The binder covers a patch of the target, a DUF4440 domain-containing protein from an Acidobacteriota bacterium, made up of a helix rich in lysine and arginine, the loop that follows it, and a neighbouring turn between strands. All structures and effects on binding described here are computed predictions, not laboratory measurements.

The target's sequence is MRATLAFIVLLSTACPALAQGAERAAVEQVLKNQVQAWNRHDLEGFMTGYWNSPQLTFFAGDNLAKGWEATLDRYRKRYQGEGREMGKLEFSDLQIEGLSADAAFVRGGWKLTMPDGKTPHGLFTLIFRRFADGWKIVHDHTSAAQR

The starting binder, a 76-residue helical miniprotein, is QSSNRRMTPADQAELRRLIRRLRRARTSDPELARRLRRHAAQIEDDLDDPGFLGEATEDDFEIYRKAARRLLRRSR

In silico complex, binder last:
């Protein structure tokens, strides 16, 4: 009994790194799906990576968007309004850290390549939580580089 | 570096004048009428948002101004 339980316990302790790796891969997949949606100009598809809640927060400079709907509206105005372009999105230098079984912390770089050749870029910090329907961004703080 | 310069009070005043022009423009094209009103509302919402004003640059001003002028030309 104890030898069999110890064997099962050893297998369980040998799996924590695989479980954490699966969590990191799931968070990374959300970010990949967002890039793909953006690059096909599917802003609602991009928004599926965000927690669909009035409690979602998005900081950019001094601007706060509170809620999923306000965040989508901010993106629509910025990237789909008159004279606006979405560009081609790339992420870089992604660092994904598990905080718990249901929370993660992400740092990374973003870059847009615009039709006119300009390349706005910057950094972001994201907090993810795990929900029944997957990992979602619950807080986004995104900066833009000057120049 | 001019693209990273903040939107000035003079730029904001010009955008408020453009809002008035967009709202006064007449057209028999219902889609253009909707675009005129939506662009005016979007500019106004941003100018009334201190968070936007804290981030806004000359690029934001130029995008709004150029799009407003294009819409107004179409309404003639």
């Amino acid at each position: 009994m104890r030898a069999t339980l110890a064997f099962i316990v050893l297998l369980s302790t040998a799996c924590p790194a695989l479980a954490q790796g699966a969590e990191r891969a799931a968070v990374e997949q959300v970010l990949k799906n967002q890039v793909q949606a953006w690059n096909r100009h599917d802003l609602e598809g991009f928004m599926t990576g965000y927690w669909n809640s009035p409690q979602l927060t998005f900081f950019a400079g001094d601007n706060l968007a509170k809620g999923w709907e306000a965040t989508l509206d901010r993106y629509r105005k910025r990237y789909q309004g008159e004279g606006r372009e979405m560009g081609k999105l790339e992420f870089s230098d992604l660092q994904i850290e598990g905080l718990s079984a249901d929370a993660a912390f992400v740092r990374g770089g973003w870059k847009l390549t615009m039709p006119d050749g300009k390349t706005p870029h910057g950094l972001f910090t994201l907090i993810f939580r795990r929900f029944a329907d997957g990992w979602k961004i619950v807080h986004d703080h995104t900066s833009a580089a000057q120049r | 570096q001019s693209s990273n310069r903040r939107m000035t009070p003079a730029d904001q005043a010009e955008l408020r004048r453009l809002i008035r022009r967009l709202r006064r423009a007449r057209t028999s094209d219902p889609e253009l009428a909707r675009r005129l009103r939506r662009h005016a509302a979007q500019i106004e919402d941003d100018l009334d948002d201190p968070g936007f004003l804290g981030e806004a640059t000359e690029d934001d001003f130029e995008i709004y101004r150029k799009a407003a002028r294009r819409l107004l030309r179409r309404s003639r």

Every mutation is in the binder. Each design is built from and compared with the working design, the best one so far.

What happens to binding with asparagine 4 to glycine and isoleucine 63 to threonine? It likely drops sharply. Asn4, in the binder's opening loop, lies against target Arg147 and hydrogen-bonds to its backbone, while Ile63, in the fourth helix, rests on target Gly83 and Arg84. Glycine has no side chain and threonine is smaller and more polar than isoleucine, so either could weaken the fit. The variant cannot be placed reliably on the target.

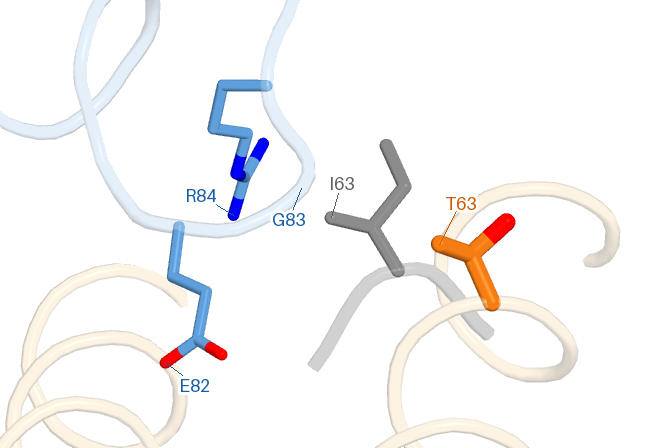
Isoleucine 63 to threonine near target Glu82, Gly83 and Arg84, with the old side chain gray, the new one orange and target residues blue. In every panel, a dashed line is a polar contact in that particular model; the text counts only contacts that most of the models share.

Will the target be bound less tightly after glycine 54 to histidine and isoleucine 63 to asparagine? Yes, far less tightly, by prediction. Gly54, in the third helix, has no steady target contact, and asparagine puts a polar amide where Ile63 offers a nonpolar surface. With no trustworthy bound structure, the two effects cannot be separated.

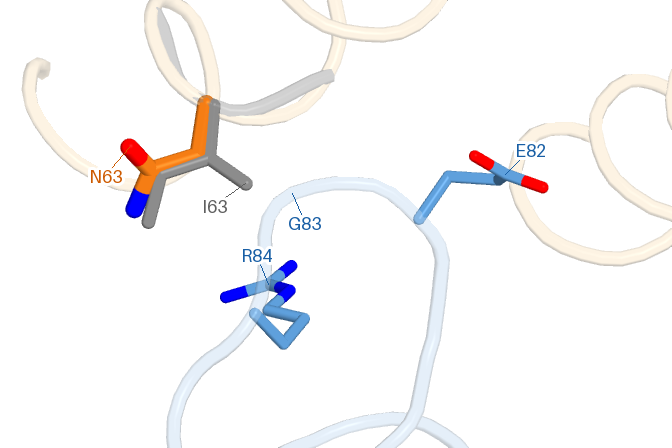
Isoleucine 63 to asparagine, laid onto the earlier pose, with target Glu82, Gly83 and Arg84.

Is it true that glycine 51 to aspartate with glutamate 55 to aspartate would leave binding unaffected? No, binding is expected to drop. Both lie in the third helix. Gly51 grazes target Asp62 and Asn63, so an acid there might be repelled by Asp62. Glu55 lies against target Ala60 and Gly61, hydrogen-bonds to the backbone of Gly61 and Asp62, and forms a salt bridge with target Arg74. The shorter aspartate may not span these partners, though the variant's placement is uncertain.

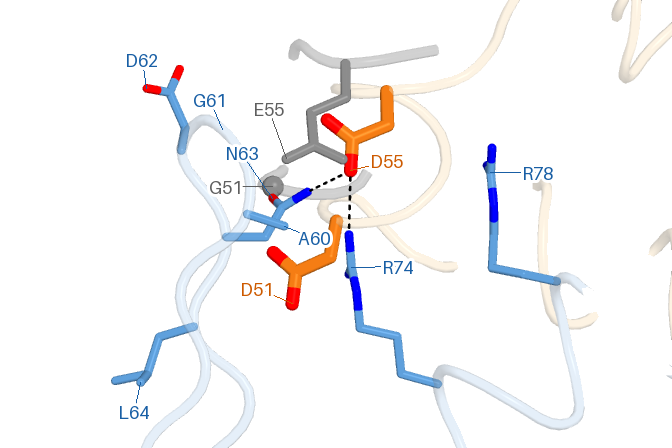
Glutamate 55 to aspartate and glycine 51 to aspartate, with target Ala60 through Leu64, Arg74 and Arg78.

How would you characterise the impact of aspartate 59 to asparagine and isoleucine 63 to glycine on the bound state? The modelled bound state is greatly destabilised. Asp59, in the fourth helix, loses the charge that pairs with target Lys118. Glycine removes the side chain covering target Gly83 and Arg84 and may also loosen the helix. No dependable arrangement emerges to show which matters more.

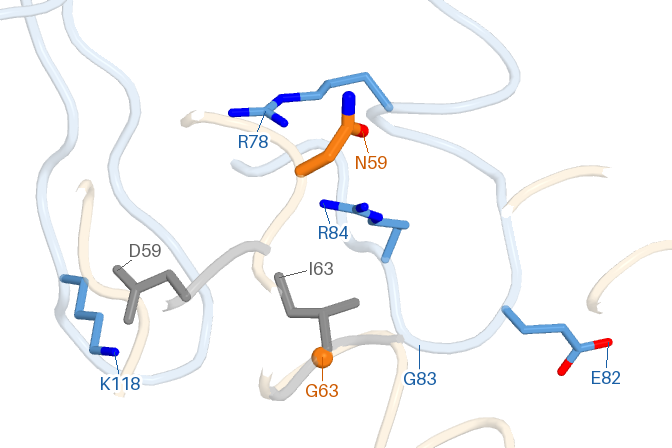
Isoleucine 63 to glycine and aspartate 59 to asparagine, laid onto the earlier pose, with target Arg78, Glu82, Gly83, Arg84 and Lys118.

Is aspartate 46 to asparagine positive, negative or null for affinity? Negative, most likely. Asp46, in the second helix, only brushes target Lys77, yet the variant has no convincing docked position. Asparagine is almost the same size but neutral, which suggests that negative charge helps near this basic surface even without close contact.

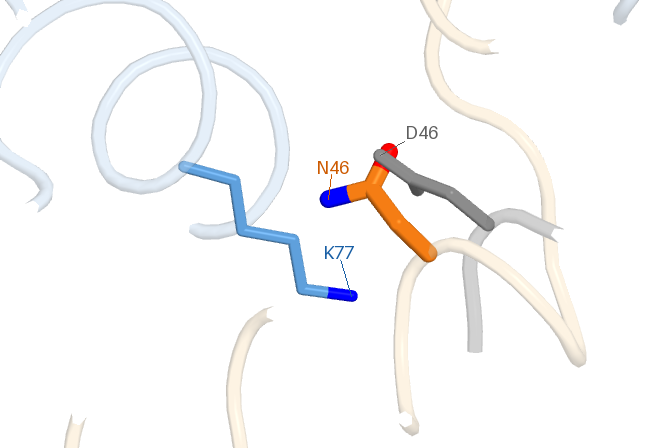
Aspartate 46 to asparagine, with target Lys77.

Do aspartate 46 to phenylalanine and isoleucine 63 to histidine favour or disfavour binding? They are predicted to disfavour it strongly. The acid near target Lys77 gives way to an uncharged ring, and a polar ring replaces the isoleucine over target Gly83 and Arg84. How the variant would sit is unclear. Every replacement of Ile63 has accompanied a large loss, but always with a second mutation, so its importance is an inference.

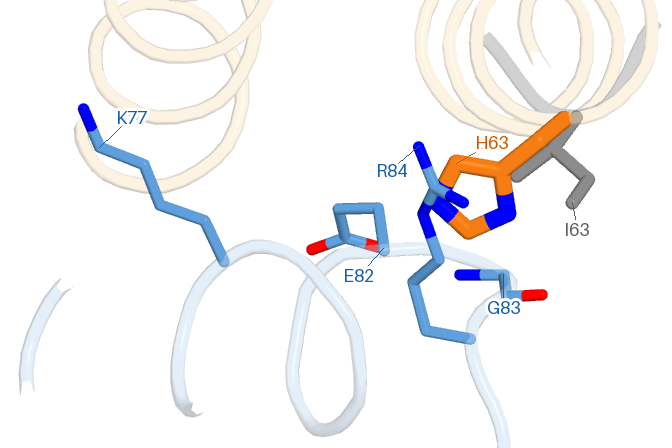
Isoleucine 63 to histidine, laid onto the earlier pose, with target Lys77, Glu82, Gly83 and Arg84.

What happens to binding in the aspartate 60 to tyrosine variant? It likely falls a long way. Asp60, in the fourth helix, forms a salt bridge with target Arg84, which the bulky, neutral tyrosine cannot make. No reliable complex is found, and lost charge, added bulk or both may be responsible.

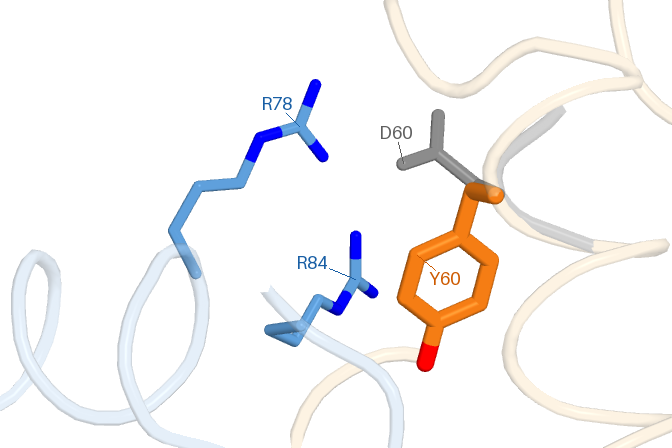
Aspartate 60 to tyrosine, laid onto the earlier pose, with target Arg78 and Arg84.

Will the target be held less tightly after serine 3 to glycine and histidine 39 to tyrosine? No, more tightly, according to the prediction. Position 3, in the opening loop, has no steady target contact before or after. Tyr39, in the second helix, leans on target Glu82 as histidine does, perhaps covering it better with its larger ring. Contacts also change around target Lys77: binder Gln42 stops resting on it, Asp46 settles against it, and Asp49 gains a salt bridge to it while nearing the like charge of target Asp73. Neither mutation can be credited alone, and both enter the working design.

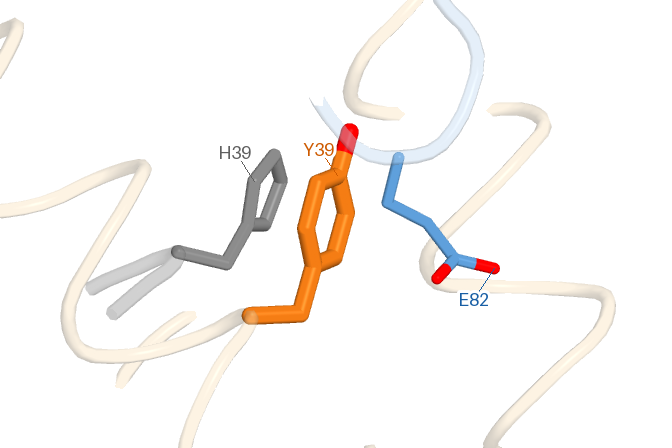
Histidine 39 to tyrosine, with target Glu82.

Is it true that tyrosine 64 to aspartate would leave binding unaffected? No, computed binding drops steeply. In the working design, Tyr64 extends from the fourth helix to hydrogen-bond with target Arg84. An acid might seem a natural partner for arginine, but aspartate lacks the ring's reach and bulk, and the variant finds no well-defined position.

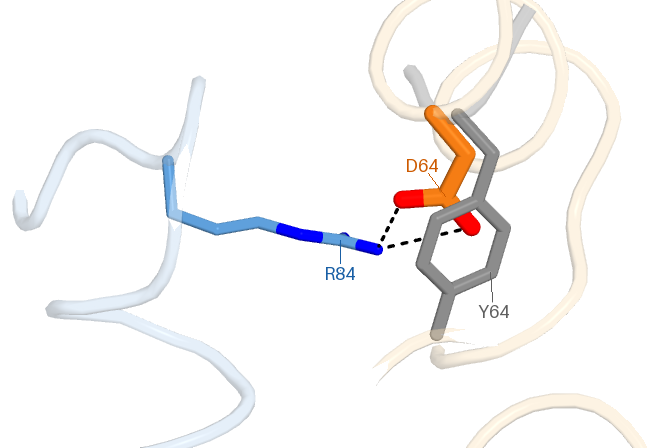
Tyrosine 64 to aspartate, with target Arg84.

What is the impact of glutamate 55 to aspartate alone on the bound state? It is predicted to be destabilised. Glu55 now lies against target Ala60 and Arg78 and forms salt bridges with target Arg74 and Arg78. Aspartate keeps only the bridge to Arg74. The charge is the same, so glutamate's extra carbon probably supplies the reach needed to engage both arginines.

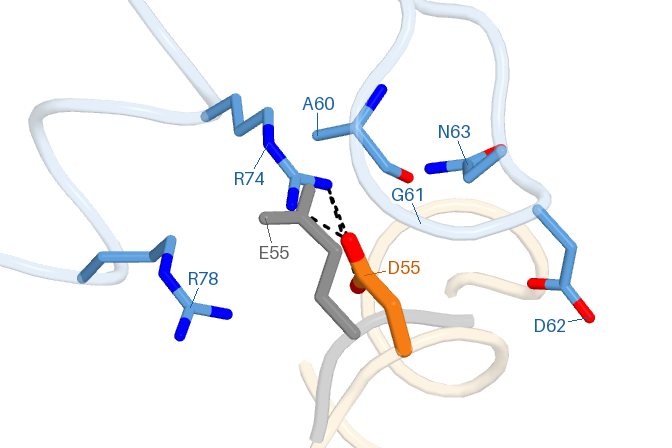
Glutamate 55 to aspartate, with target Ala60 through Asn63, Arg74 and Arg78.

Would you rate glutamine 42 to asparagine as positive, negative or null for affinity? Strongly negative, most likely. Gln42, in the second helix, hydrogen-bonds to the backbone of target Glu82, whereas the shorter asparagine rests against target Lys77. The binder shifts, and its Asp46 and Asp49 lose their hold on Lys77. Asp49 turns to target Asn63 and Arg74, and binder Phe52 meets target Phe58, but these gains apparently do not compensate. Length again seems to matter.

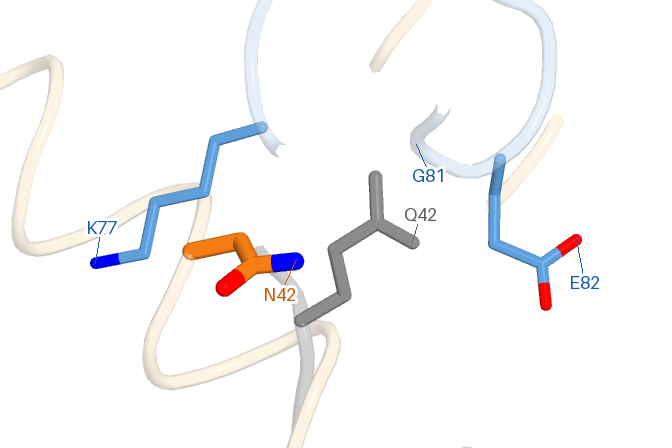
Glutamine 42 to asparagine, with target Lys77, Gly81 and Glu82.

Does alanine 67 to valine favour or disfavour binding? It favours binding in the model. Ala67, in the fourth helix, scarcely reaches target Glu82 and Gly83, while valine sits firmly against Glu82. Its two extra methyl groups plausibly fill spare room beside the loop, although binder Asp46 eases away from target Lys77. Val67 joins Gly3 and Tyr39 in the working design.

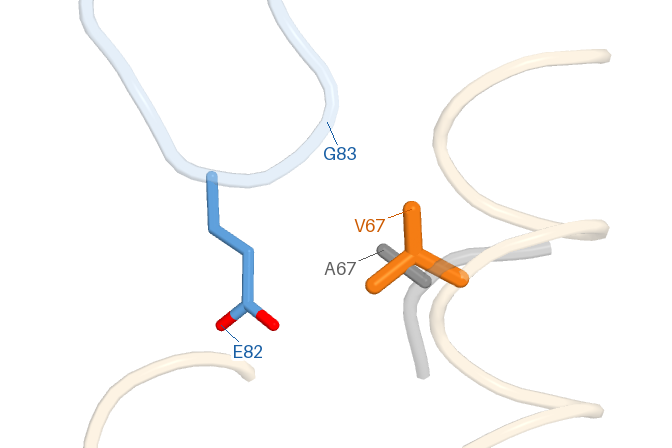
Alanine 67 to valine, with target Glu82 and Gly83.

What happens to binding with aspartate 46 to asparagine and arginine 74 to methionine? It likely goes down substantially. Asp46 now lightly touches target Lys77 and Arg84, while the binder's own Arg74, in the fourth helix, has no steady target contact. The bound arrangement is unresolved. Losing the acid fits the earlier results at position 46, but the methionine may contribute too.

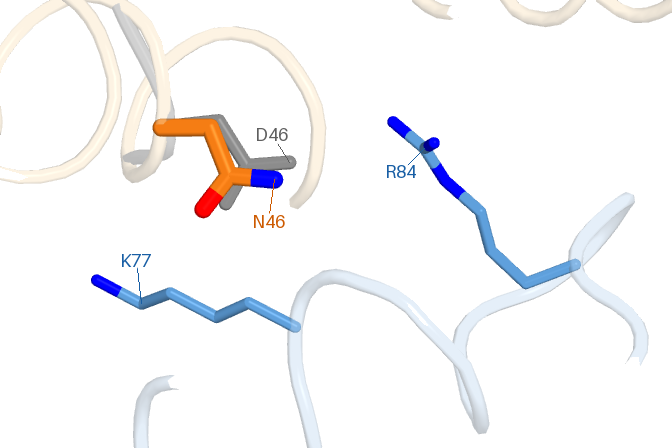
Aspartate 46 to asparagine, laid onto the earlier pose, with target Lys77 and Arg84.

Will the target be bound less tightly after glutamate 44 to glutamine and tyrosine 64 to aspartate? Yes, much less tightly, the model suggests. Position 44, in the second helix, has no steady target contact in either form. Asp64 replaces tyrosine's hydrogen bond to target Arg84 with a salt bridge, but the binder moves. Its Asp46 also pairs with Arg84, and its Asp49 engages target Asn63 and Arg74. Meanwhile binder Arg6 loses target Asp62, and Gln42 loses target Gly81 and Glu82. New salt bridges need not make up for a disturbed fit.

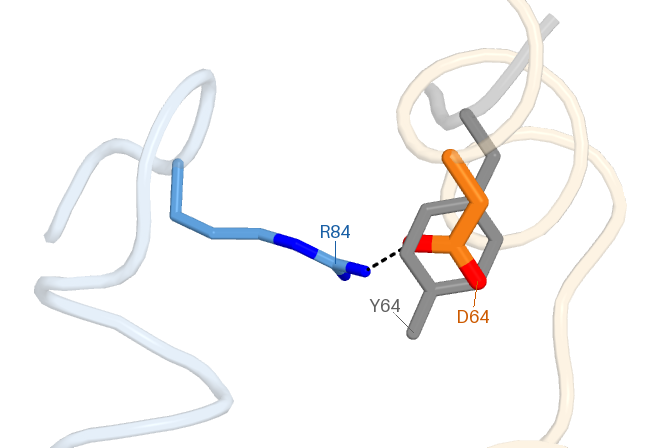
Tyrosine 64 to aspartate, with target Arg84.

Is it true that aspartate 46 to asparagine alone would leave the present working design's binding unaffected? No, a large drop is predicted. Asparagine still skims target Lys77 but no longer Arg84. The binder shifts, Gln42 comes away from target Gly81 and Glu82, and binder Gly54 loses its backbone hydrogen bond with target Asp62. The acid may help position the whole binder by attracting the basic residues nearby.

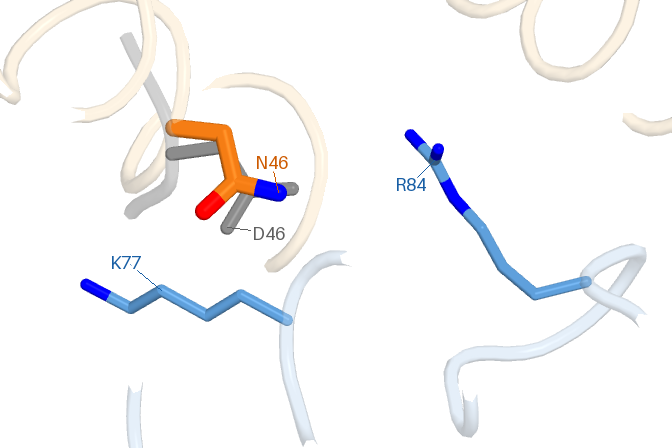
Aspartate 46 to asparagine, with target Lys77 and Arg84.

How would you describe the bound state after tyrosine 64 to aspartate alone, now with Val67 present? It is computed to be severely destabilised. Tyrosine's hydrogen bond to target Arg84 is given up, and the binder cannot be located with any certainty. All designs with Asp64 fare poorly, even the one that forms a salt bridge, suggesting that charge cannot substitute for tyrosine's size and shape.

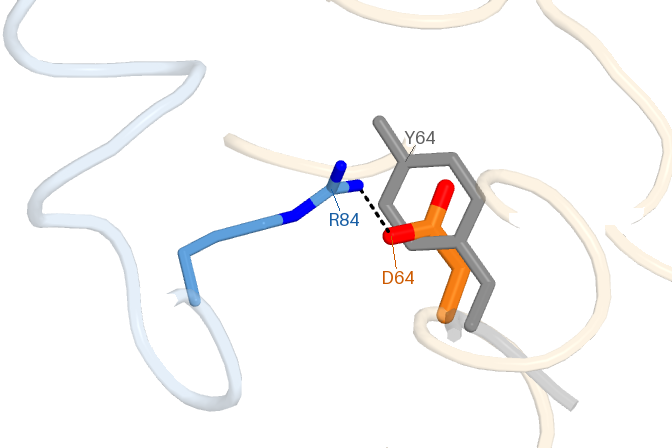
Tyrosine 64 to aspartate, with target Arg84.

Is glutamate 44 to glutamine by itself positive, negative or null for affinity? Very negative, most likely. Glu44 has no steady target contact, yet the variant yields no credible complex. The contacts do not explain this result; the charge might support the binder's own fold or its general attraction to a basic surface.

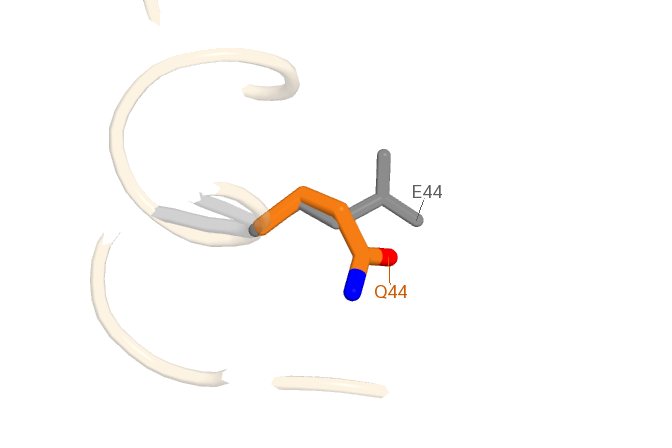
Glutamate 44 to glutamine, laid onto the earlier pose, with no target residue close enough to be drawn.

Does aspartate 45 to serine favour or disfavour binding? It is expected to disfavour it heavily. Asp45, in the second helix, forms a salt bridge with target Lys77, which the small, neutral serine hardly reaches. Hydrogen bonds also vanish from binder Gly51 and Glu55 to target Asn63, and from binder Gly54 to target Asp62. The salt bridge therefore seems to help hold the neighbouring third helix in place.

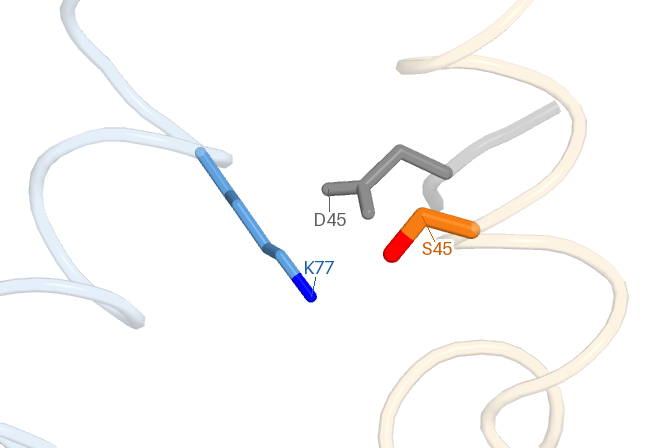
Aspartate 45 to serine, with target Lys77.

The best design overall carries serine 3 to glycine, histidine 39 to tyrosine and alanine 67 to valine. It is predicted to bind far better than the start, and its interface is modelled with confidence.

Its sequence is QSGNRRMTPADQAELRRLIRRLRRARTSDPELARRLRRYAAQIEDDLDDPGFLGEATEDDFEIYRKVARRLLRRSR

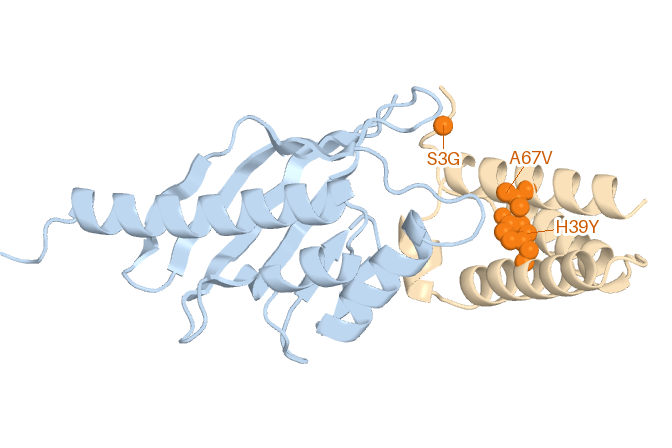
The whole final complex, with the target pale blue, the binder pale orange and side chains that differ from the start as orange spheres.

The predictions favour a binder that meets this target's basic residues with well-placed acids: Asp45 and Asp49 for target Lys77, Asp46 nearby, Asp60 for target Arg84, and the longer Glu55 for target Arg74 and Arg78. Around the target loop from Gly81 to Arg84, they favour close-fitting side chains: Gln42 long enough to reach the backbone, Tyr64 hydrogen-bonding to Arg84, Val67 against Glu82, and probably Tyr39 and the nonpolar Ile63. Binder Arg35 and Arg6 pair with target Glu82 and Asp62, and the backbones of Gly51 and Gly54 bond to target Asn63 and Asp62, though none of these is tested alone. The predictions weigh against shortening Gln42 or Glu55, trading Tyr64 for a small acid, and removing the charge at binder positions 44, 45, 46 or 60, even where that residue makes little or no contact with the target.